# A minibinder at the strand edge of a retroviral aspartyl protease

An arginine projects from an exposed strand of the retroviral aspartyl protease from a Chloroflexota bacterium, offering a partner both a positive charge and a backbone to pair with. The starting design, an 85-residue minibinder, lays a long loop along this strand and a helix on either side. All structures and outcomes here come from computation, and none is a laboratory measurement.

Target sequence: MGTFYADIGVGHPLGGDFLPVSALVDTGSTHSVMPESLLASLSLTPLQRRTYRIADGSFIQRDIAEARFRINEEERTCTVIFGSEGQYLLGATTLEDFDLMVDPTQPNPSLVFIDEFHI

Starting binder: QRRRRSRRERRELLRRQLEQHLYRTRRLIYSFQGEPPPPPAPPGFLDPVDGDDDPDTPATRAFAARQLARYRARAAVLRRALAAL

Backbone model:
Amino acid sequence: MGTFYADIGVGHPLGGDFLPVSALVDTGSTHSVMPESLLASLSLTPLQRRTYRIADGSFIQRDIAEARFRINEEERTCTVIFGSEGQYLLGATTLEDFDLMVDPTQPNPSLVFIDEFHI
Amino acid sequence: QRRRRSRRERRELLRRQLEQHLYRTRRLIYSFQGEPPPPPAPPGFLDPVDGDDDPDTPATRAFAARQLARYRARAAVLRRALAAL
């Protein structure tokens, strides 16, 4: 699957303006990842600290919380990881919250609703 | 003229993607309940484990409860999608 980006909004779960971001679509990441500084600018604070196993078998710890995501005309509150500066990932669980999947049947990847495949 | 994957190949790609999503969702349910995990996942990126240093506050408990409810509902949707294939 090729690399592609989605233009999304990120905001506070209780409301307010969305910050526009271009995020790499990465279904290998369980949750979306945004820079800690961006999330702090939205007044988000960590709710949990989670341990993740990464591909080389080692463990990392990351803080997580919820953020309001906007994709197209839809808004959902989704889990977000406080990440390194420059990390803008749209992860698998955020796509699933929006009922979106990566369309694997085309040369250029795109986002489609799960219903468009079968349901 | 062979311009695209067969219908059978497309369905199989979708099935694999849905199965991966369902497995990940079951791992997340486990991670918020502390129950024994399902069988080992295929190699993957950012495989979640238990939260082990969470403060015990109303906010963290509410968050965990929302995640559990979300992932149980998602698992039901994914199971229906797989059965429809």

The arginine is target R53. Each variant carries replacements in the binder and is compared with the baseline, the best design up to that point.

## The long loop and its flanking helices

The first variant combines L46G and D47E in the long loop and is computed to be unfavorable. In the baseline, binder L46 rests against target S29 and Y52, while binder D47 forms a salt bridge to target R53. The variant has no reliable pose. Glycine removes a hydrophobic side chain and frees the backbone, which may loosen the loop.

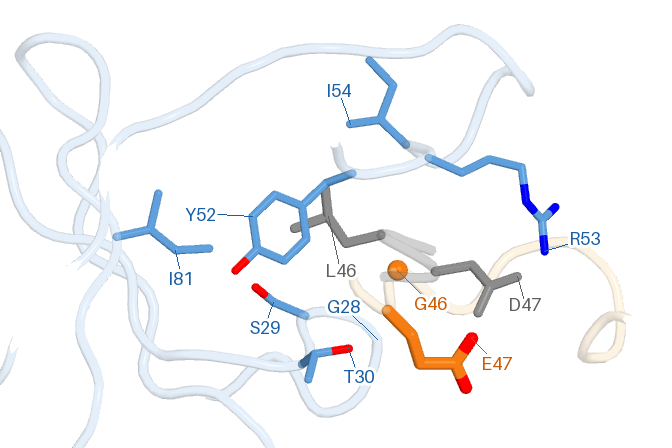
L46G and D47E near target S29, Y52 and R53, with old side chains gray, new ones orange and target residues blue. Only one of the repeated predictions is pictured each time, with dashes for its possible hydrogen bonds; the description keeps to bonds found in a majority of the models.

L14F in the first helix, with R66V in the second, is computed to be neutral. Binder L14 lies against target M101 and F117, whereas the phenylalanine meets target I114, exchanging one nonpolar contact for another. Valine gives up the salt bridge from binder R66 to target E66, perhaps tolerably because binder R70 also pairs with that glutamate.

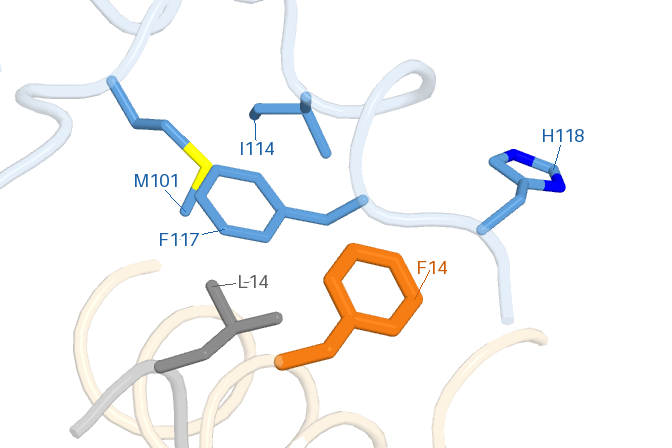
L14F beside target M101, I114 and F117.

For R10S in the first helix and R70F and Y71T in the second, the computed effect is unfavorable. Binder R10 and Y71 originally touch target T105 and T93, respectively, and binder R70 bridges target E66 and D97. No dependable pose emerges. Putting phenylalanine between those acids is a plausible cause, though the replacements cannot be separated.

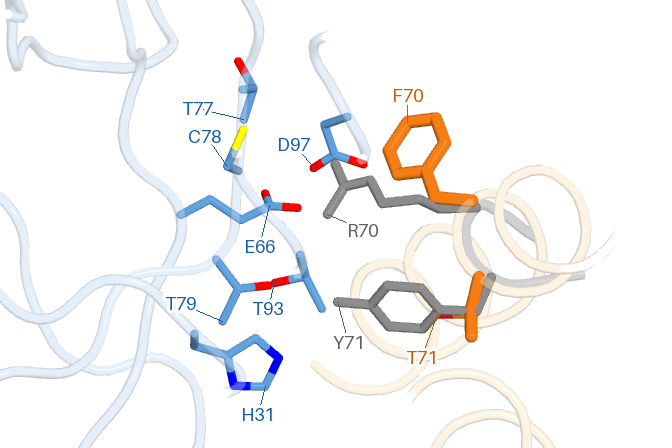
R70F and Y71T near target E66, T93 and D97.

R11I and Q17R in the first helix, L46I in the loop and Y71F in the second helix are together computed to make little difference. Binder I11 finds target I119, and binder R17 keeps the glutamine's contacts while adding target P104. Binder I46 meets target Y52 and I54 without the leucine's backbone hydrogen bonds, and binder F71 only grazes target T93. Gains and losses may cancel.

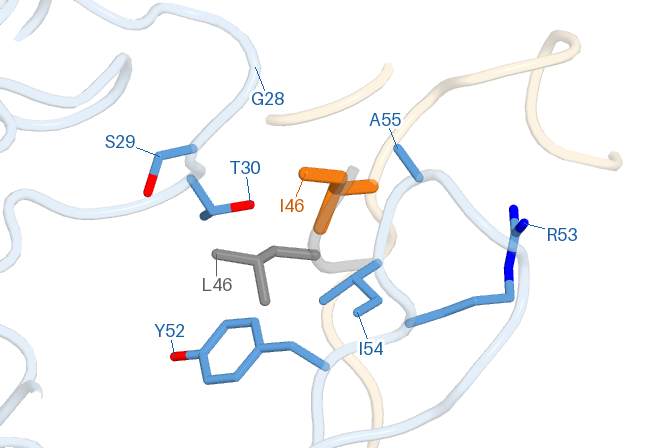
L46I beside target Y52, R53 and I54.

The combination of Q17H, L46G and D47E is computed to be strongly favorable and becomes the baseline. Binder H17 stays against target M101 but lacks the glutamine's hydrogen bond to the backbone of target V102. Binder G46 keeps a backbone bond to target T30, while binder E47 loses the aspartate's hold on target R53.

Only Q17H separates this variant from the first, so histidine makes the difference in this loop background. It may reseat the first helix, since binder R10 and L13 now both reach target F117.

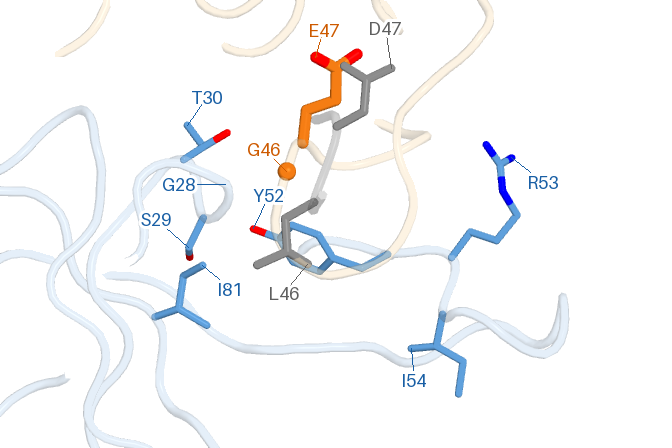
L46G and D47E near target T30, Y52 and R53.

## The first helix and the strand edge

L13Y in the first helix and D54H in the loop are computed to be neutral. The tyrosine keeps the leucine's contacts with target P104 and F117 and adds target M101. The histidine preserves the aspartate's bond to the backbone of target R49 and spreads onto target P46 and L47. Both sites seem to have room for a ring without rewarding it.

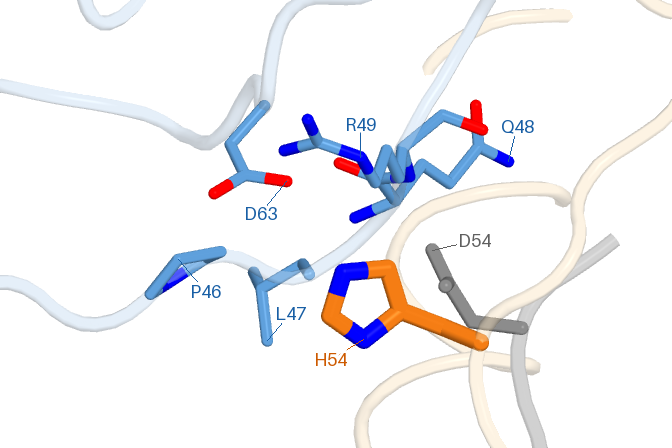
D54H beside target P46, L47, Q48 and R49.

Pairing H17L in the first helix with A41L in the loop is computed to be strongly unfavorable. Leucine touches target M101 as histidine does, and binder position 41 has no lasting contact in either form. Elsewhere, binder R10 loses its hydrogen bond to target F117, and binder S31 its bonds to target R50. Histidine may position the helix in a way leucine cannot, though A41L could contribute.

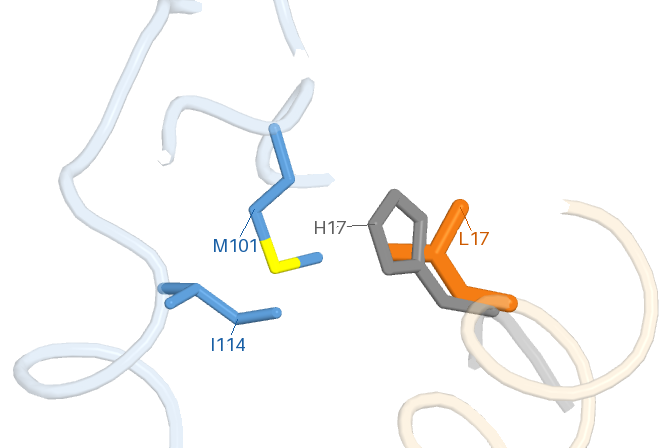
H17L beside target M101 and I114.

A variant with E47L and D52P in the loop and L78Y in the second helix is computed to be unfavorable. Binder L47 gains a backbone bond to target T30, binder P52 meets target Q48, and binder Y78 brushes target E96, all from positions with little or no earlier contact. Binder R10 and L13, however, lose interactions with target F117, which may outweigh these additions.

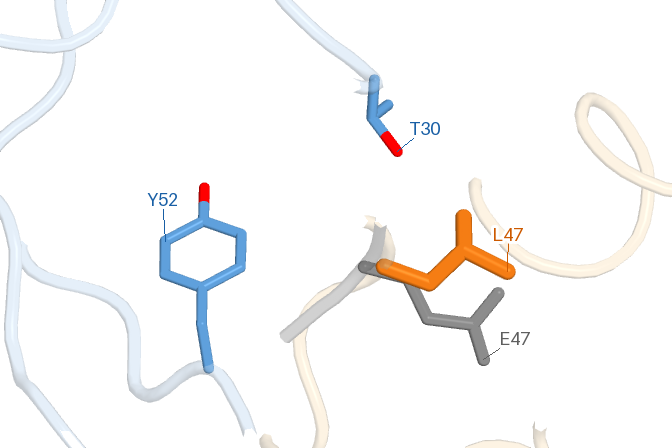
E47L near target T30 and Y52.

## The second helix and its neighboring loop

L13Y, F45L, F63L and Q67N are jointly computed to be strongly unfavorable, leaving no credible pose. In the baseline, binder F45 in the loop nestles against target V33, I60 and I81. On the second helix, binder F63 covers target L47 and I64, and binder Q67 hydrogen-bonds to target E66 and T79. L13Y appears in an earlier neutral variant, so suspicion falls on the smaller side chains, which may not span these gaps.

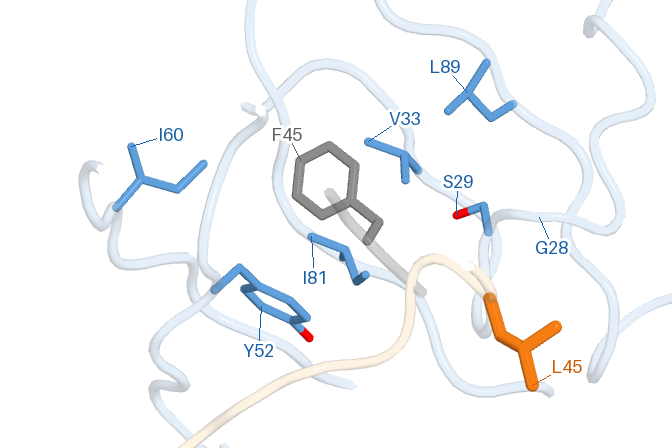
F45L, overlaid on the baseline pose, near target V33, I60 and I81.

With V49L in the loop and F63H, R66K and Q67R in the second helix, the computed outcome is strongly unfavorable. No pose can be trusted. Binder V49, a strand-favoring residue, normally pairs its backbone with target T51, while binder R66 and Q67 engage target E66. The new set may weaken that pairing, and it makes binder position 63 more polar beside target L47 and I64.

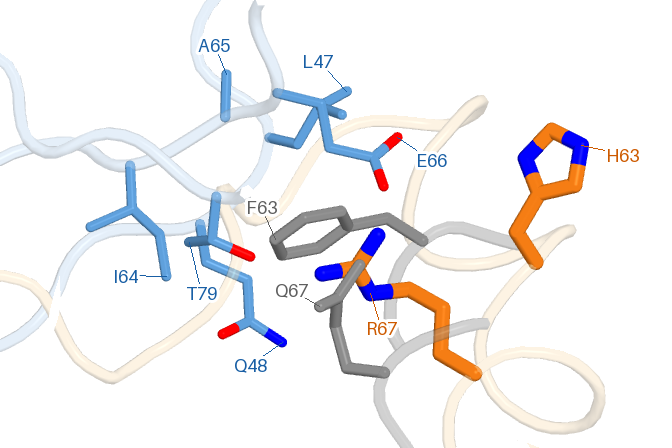
F63H and Q67R, overlaid on the baseline pose, near target L47, I64, E66 and T79.

L14P in the first helix, with D54K in the loop, is computed to be unfavorable. Lysine trades the aspartate's bond to the backbone of target R49 for a salt bridge to target D63. Proline keeps the leucine's contact with target F117 but not H118. Because proline tends to distort helices, it may explain why binder R10 also parts from target F117.

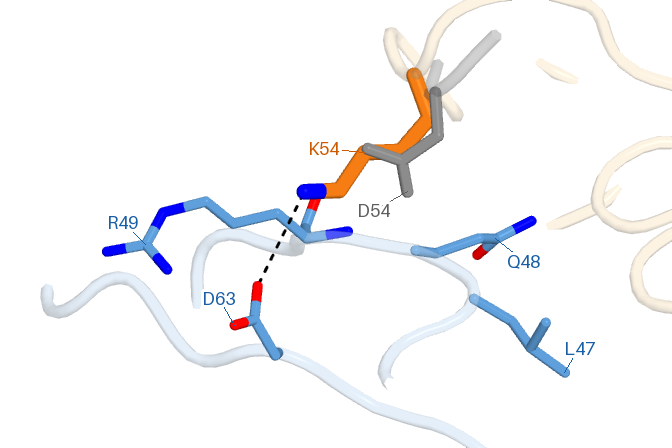
D54K beside target Q48, R49 and D63.

Together, R5Y near the N-terminus and T60S in the second helix are computed to be favorable, and both are carried forward. Tyrosine settles on target T105, where arginine has no stable contact. Threonine only skims target L47, but serine hydrogen-bonds to target Q48 through both backbone and side chain. The smaller residue may permit a closer approach, though either replacement could supply the gain.

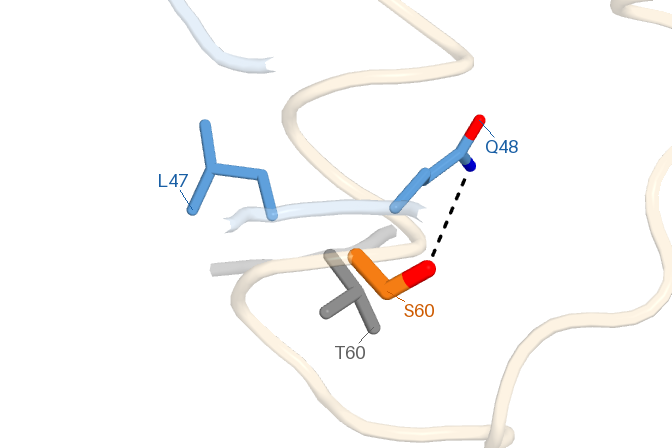
T60S beside target L47 and Q48.

## The loop near target G28 and T30

R3D near the N-terminus and G44H in the long loop are computed to be strongly unfavorable. Binder R3 only just reaches target T105 in the baseline, whereas binder G44 pairs its backbone with target R53. The variant cannot be placed with confidence. Histidine may disturb the loop's conformation, but the charge reversal remains another candidate.

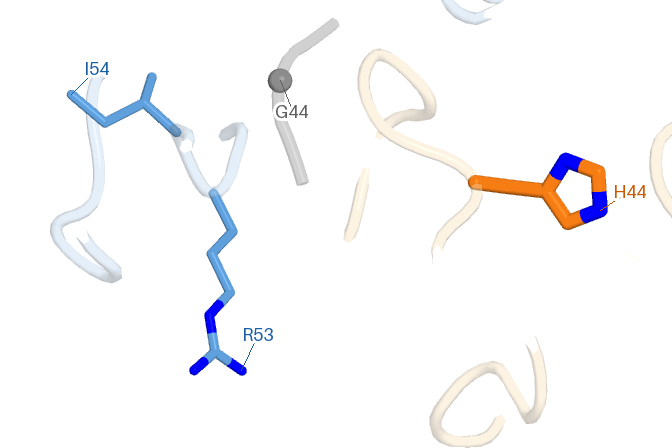
G44H, overlaid on the baseline pose, near target R53 and I54.

H21A in the first helix, G46A and D52P in the loop, and A64Q in the second helix are computed to be favorable and form the new baseline. Binder A21 gives up the histidine's hydrogen bond to target E96. Binder A46 retains the glycine's backbone bonds to target G28 and T30 and adds contact with target I54.

Binder P52 and Q64 replace glancing contacts with packing and a hydrogen bond, respectively, at target Q48, and binder E47 gains a salt bridge to target R53. Alanine and proline may stiffen the loop, but no replacement earns the credit alone.

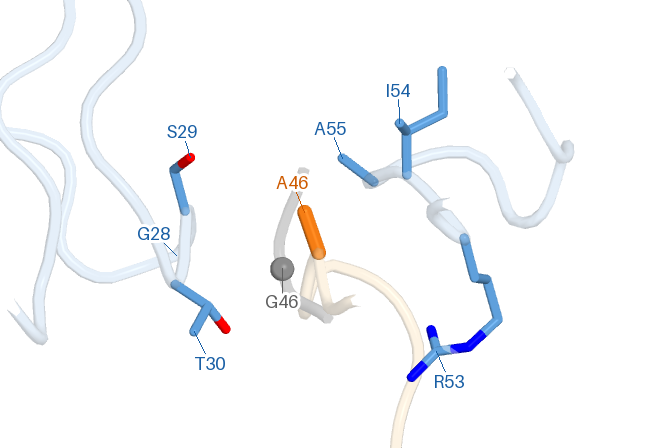
G46A beside target G28, T30 and I54.

The reversion A46G, accompanied by L78Y, is computed to be neutral. Glycine loses the alanine's bonds to target G28 and T30, but binder G44 and F45 take up backbone pairing with target R53 and T30, respectively. Tyrosine rests on target E96, which leucine does not hold. The loop appears able to share out its bonds in different ways.

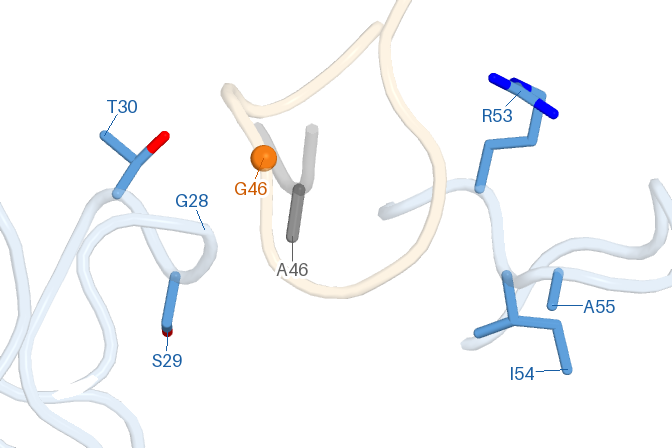
A46G beside target G28, T30 and I54.

Little change is computed for L14F and S31K in the first helix with F45D and E47R in the loop. Binder F14 extends the leucine's contacts to target M101 and I114, and binder K31 reaches beyond target R50 to T51 and Y52. Binder D45 and R47 surrender their predecessors' bonds to target R53, including the salt bridge. Wider helix contacts may compensate for a looser loop.

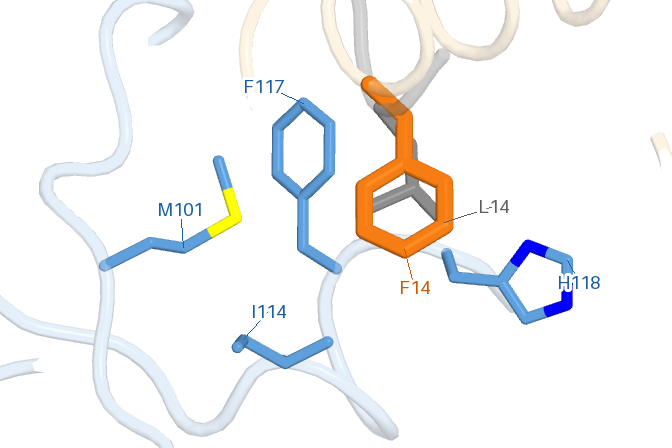
L14F among target M101, I114, F117 and H118.

G44L and D54P in the loop, with L78Y in the second helix, are computed to be neutral. Binder L44, like the glycine, makes only light contact, and binder Y78 again meets target E96. Proline abandons the aspartate's contacts with target Q48 and R49. New backbone bonds from binder F45 to target G28 and T30 may offset that loss.

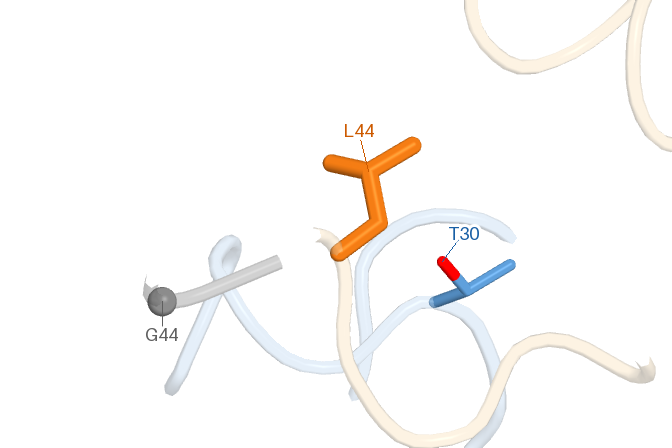
G44L near target T30, with the baseline binder overlaid on the variant's pose.

An unfavorable effect is computed for H17Y and R24S in the first helix with G51W in the loop. Binder Y17 keeps target M101 and adds I114, and binder W51 leans on target T51, where glycine only grazes target R50. Serine loses the arginine's packing against target T30 and A92 and its salt bridge to target E96. That loss is a likely contributor, as is binder A46's broken pairing with target G28 and T30.

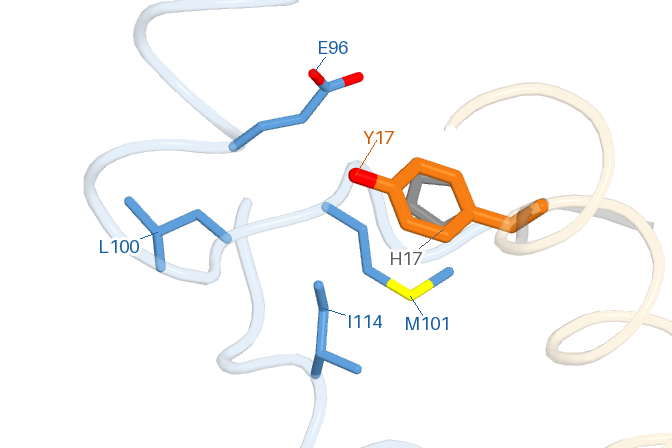
H17Y near target M101 and I114.

Y5N near the N-terminus, with G44K, P52Q and D54N in the long loop, is computed to be strongly unfavorable. Binder N5 and Q52 lose their predecessors' packing on target T105 and Q48, respectively, and binder K44 finds no lasting partner. Binder N54 still bonds to the backbone of target R49. The added positive charge may suit this arginine-rich strand poorly, and binder E47's salt bridge to target R53 disappears.

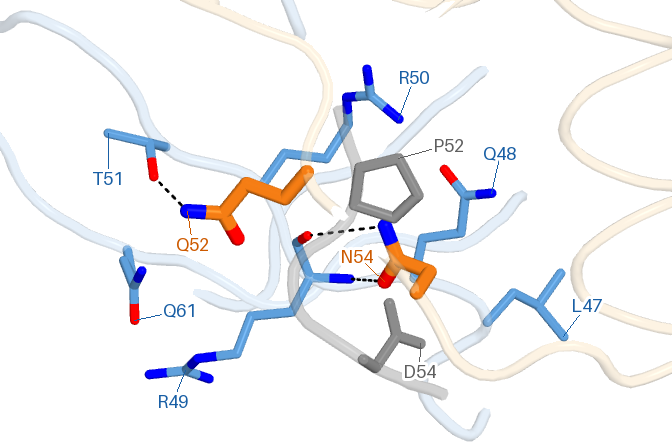
D54N and P52Q beside target Q48, R49 and R50.

## The interface as a whole

The best design carries R5Y, Q17H, H21A, L46A, D47E, D52P, T60S and A64Q. It is computed to be strongly favorable relative to the start, with a confidently predicted interface.

Final binder: QRRRYSRRERRELLRRHLEQALYRTRRLIYSFQGEPPPPPAPPGFAEPVDGPDDPDTPASRAFQARQLARYRARAAVLRRALAAL

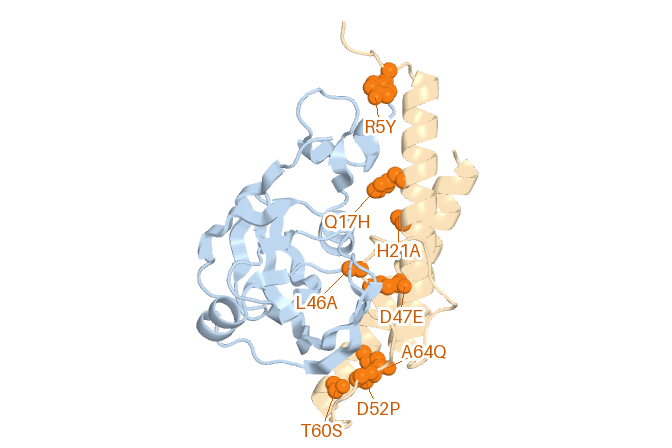
The final complex, with the target pale blue, the binder pale orange and side chains that differ from the start as orange spheres.

The predictions favor a first helix seated on the target's nonpolar patch, with binder H17 against target M101 and binder R10, L13 and L14 around target F117. Histidine at 17 has the clearest support, while binder positions 13 and 14 can accommodate aromatic rings. Binder Y5 adds packing on target T105.

Along the strand, the target appears to want backbone pairing, as from binder V49, and a small residue at binder position 46 beside target G28 and T30. Binder E47 complements target R53, although that salt bridge can be traded away. Around target Q48, the preferred design uses binder P52 for packing and S60 and Q64 for hydrogen bonds. It also keeps aromatic F63 over target L47 and I64, and arginines at binder positions 24, 70 and 74 facing target E66, E96 and D97.

The predictions argue against proline within the first helix, leucine at binder position 17, smaller or more polar residues at 63, and removal of the arginines at 24 and 70. These cautions come from combined replacements, so they mark risks rather than isolated effects. Extra contact alone is a poor guide, since several variants add it with no computed benefit.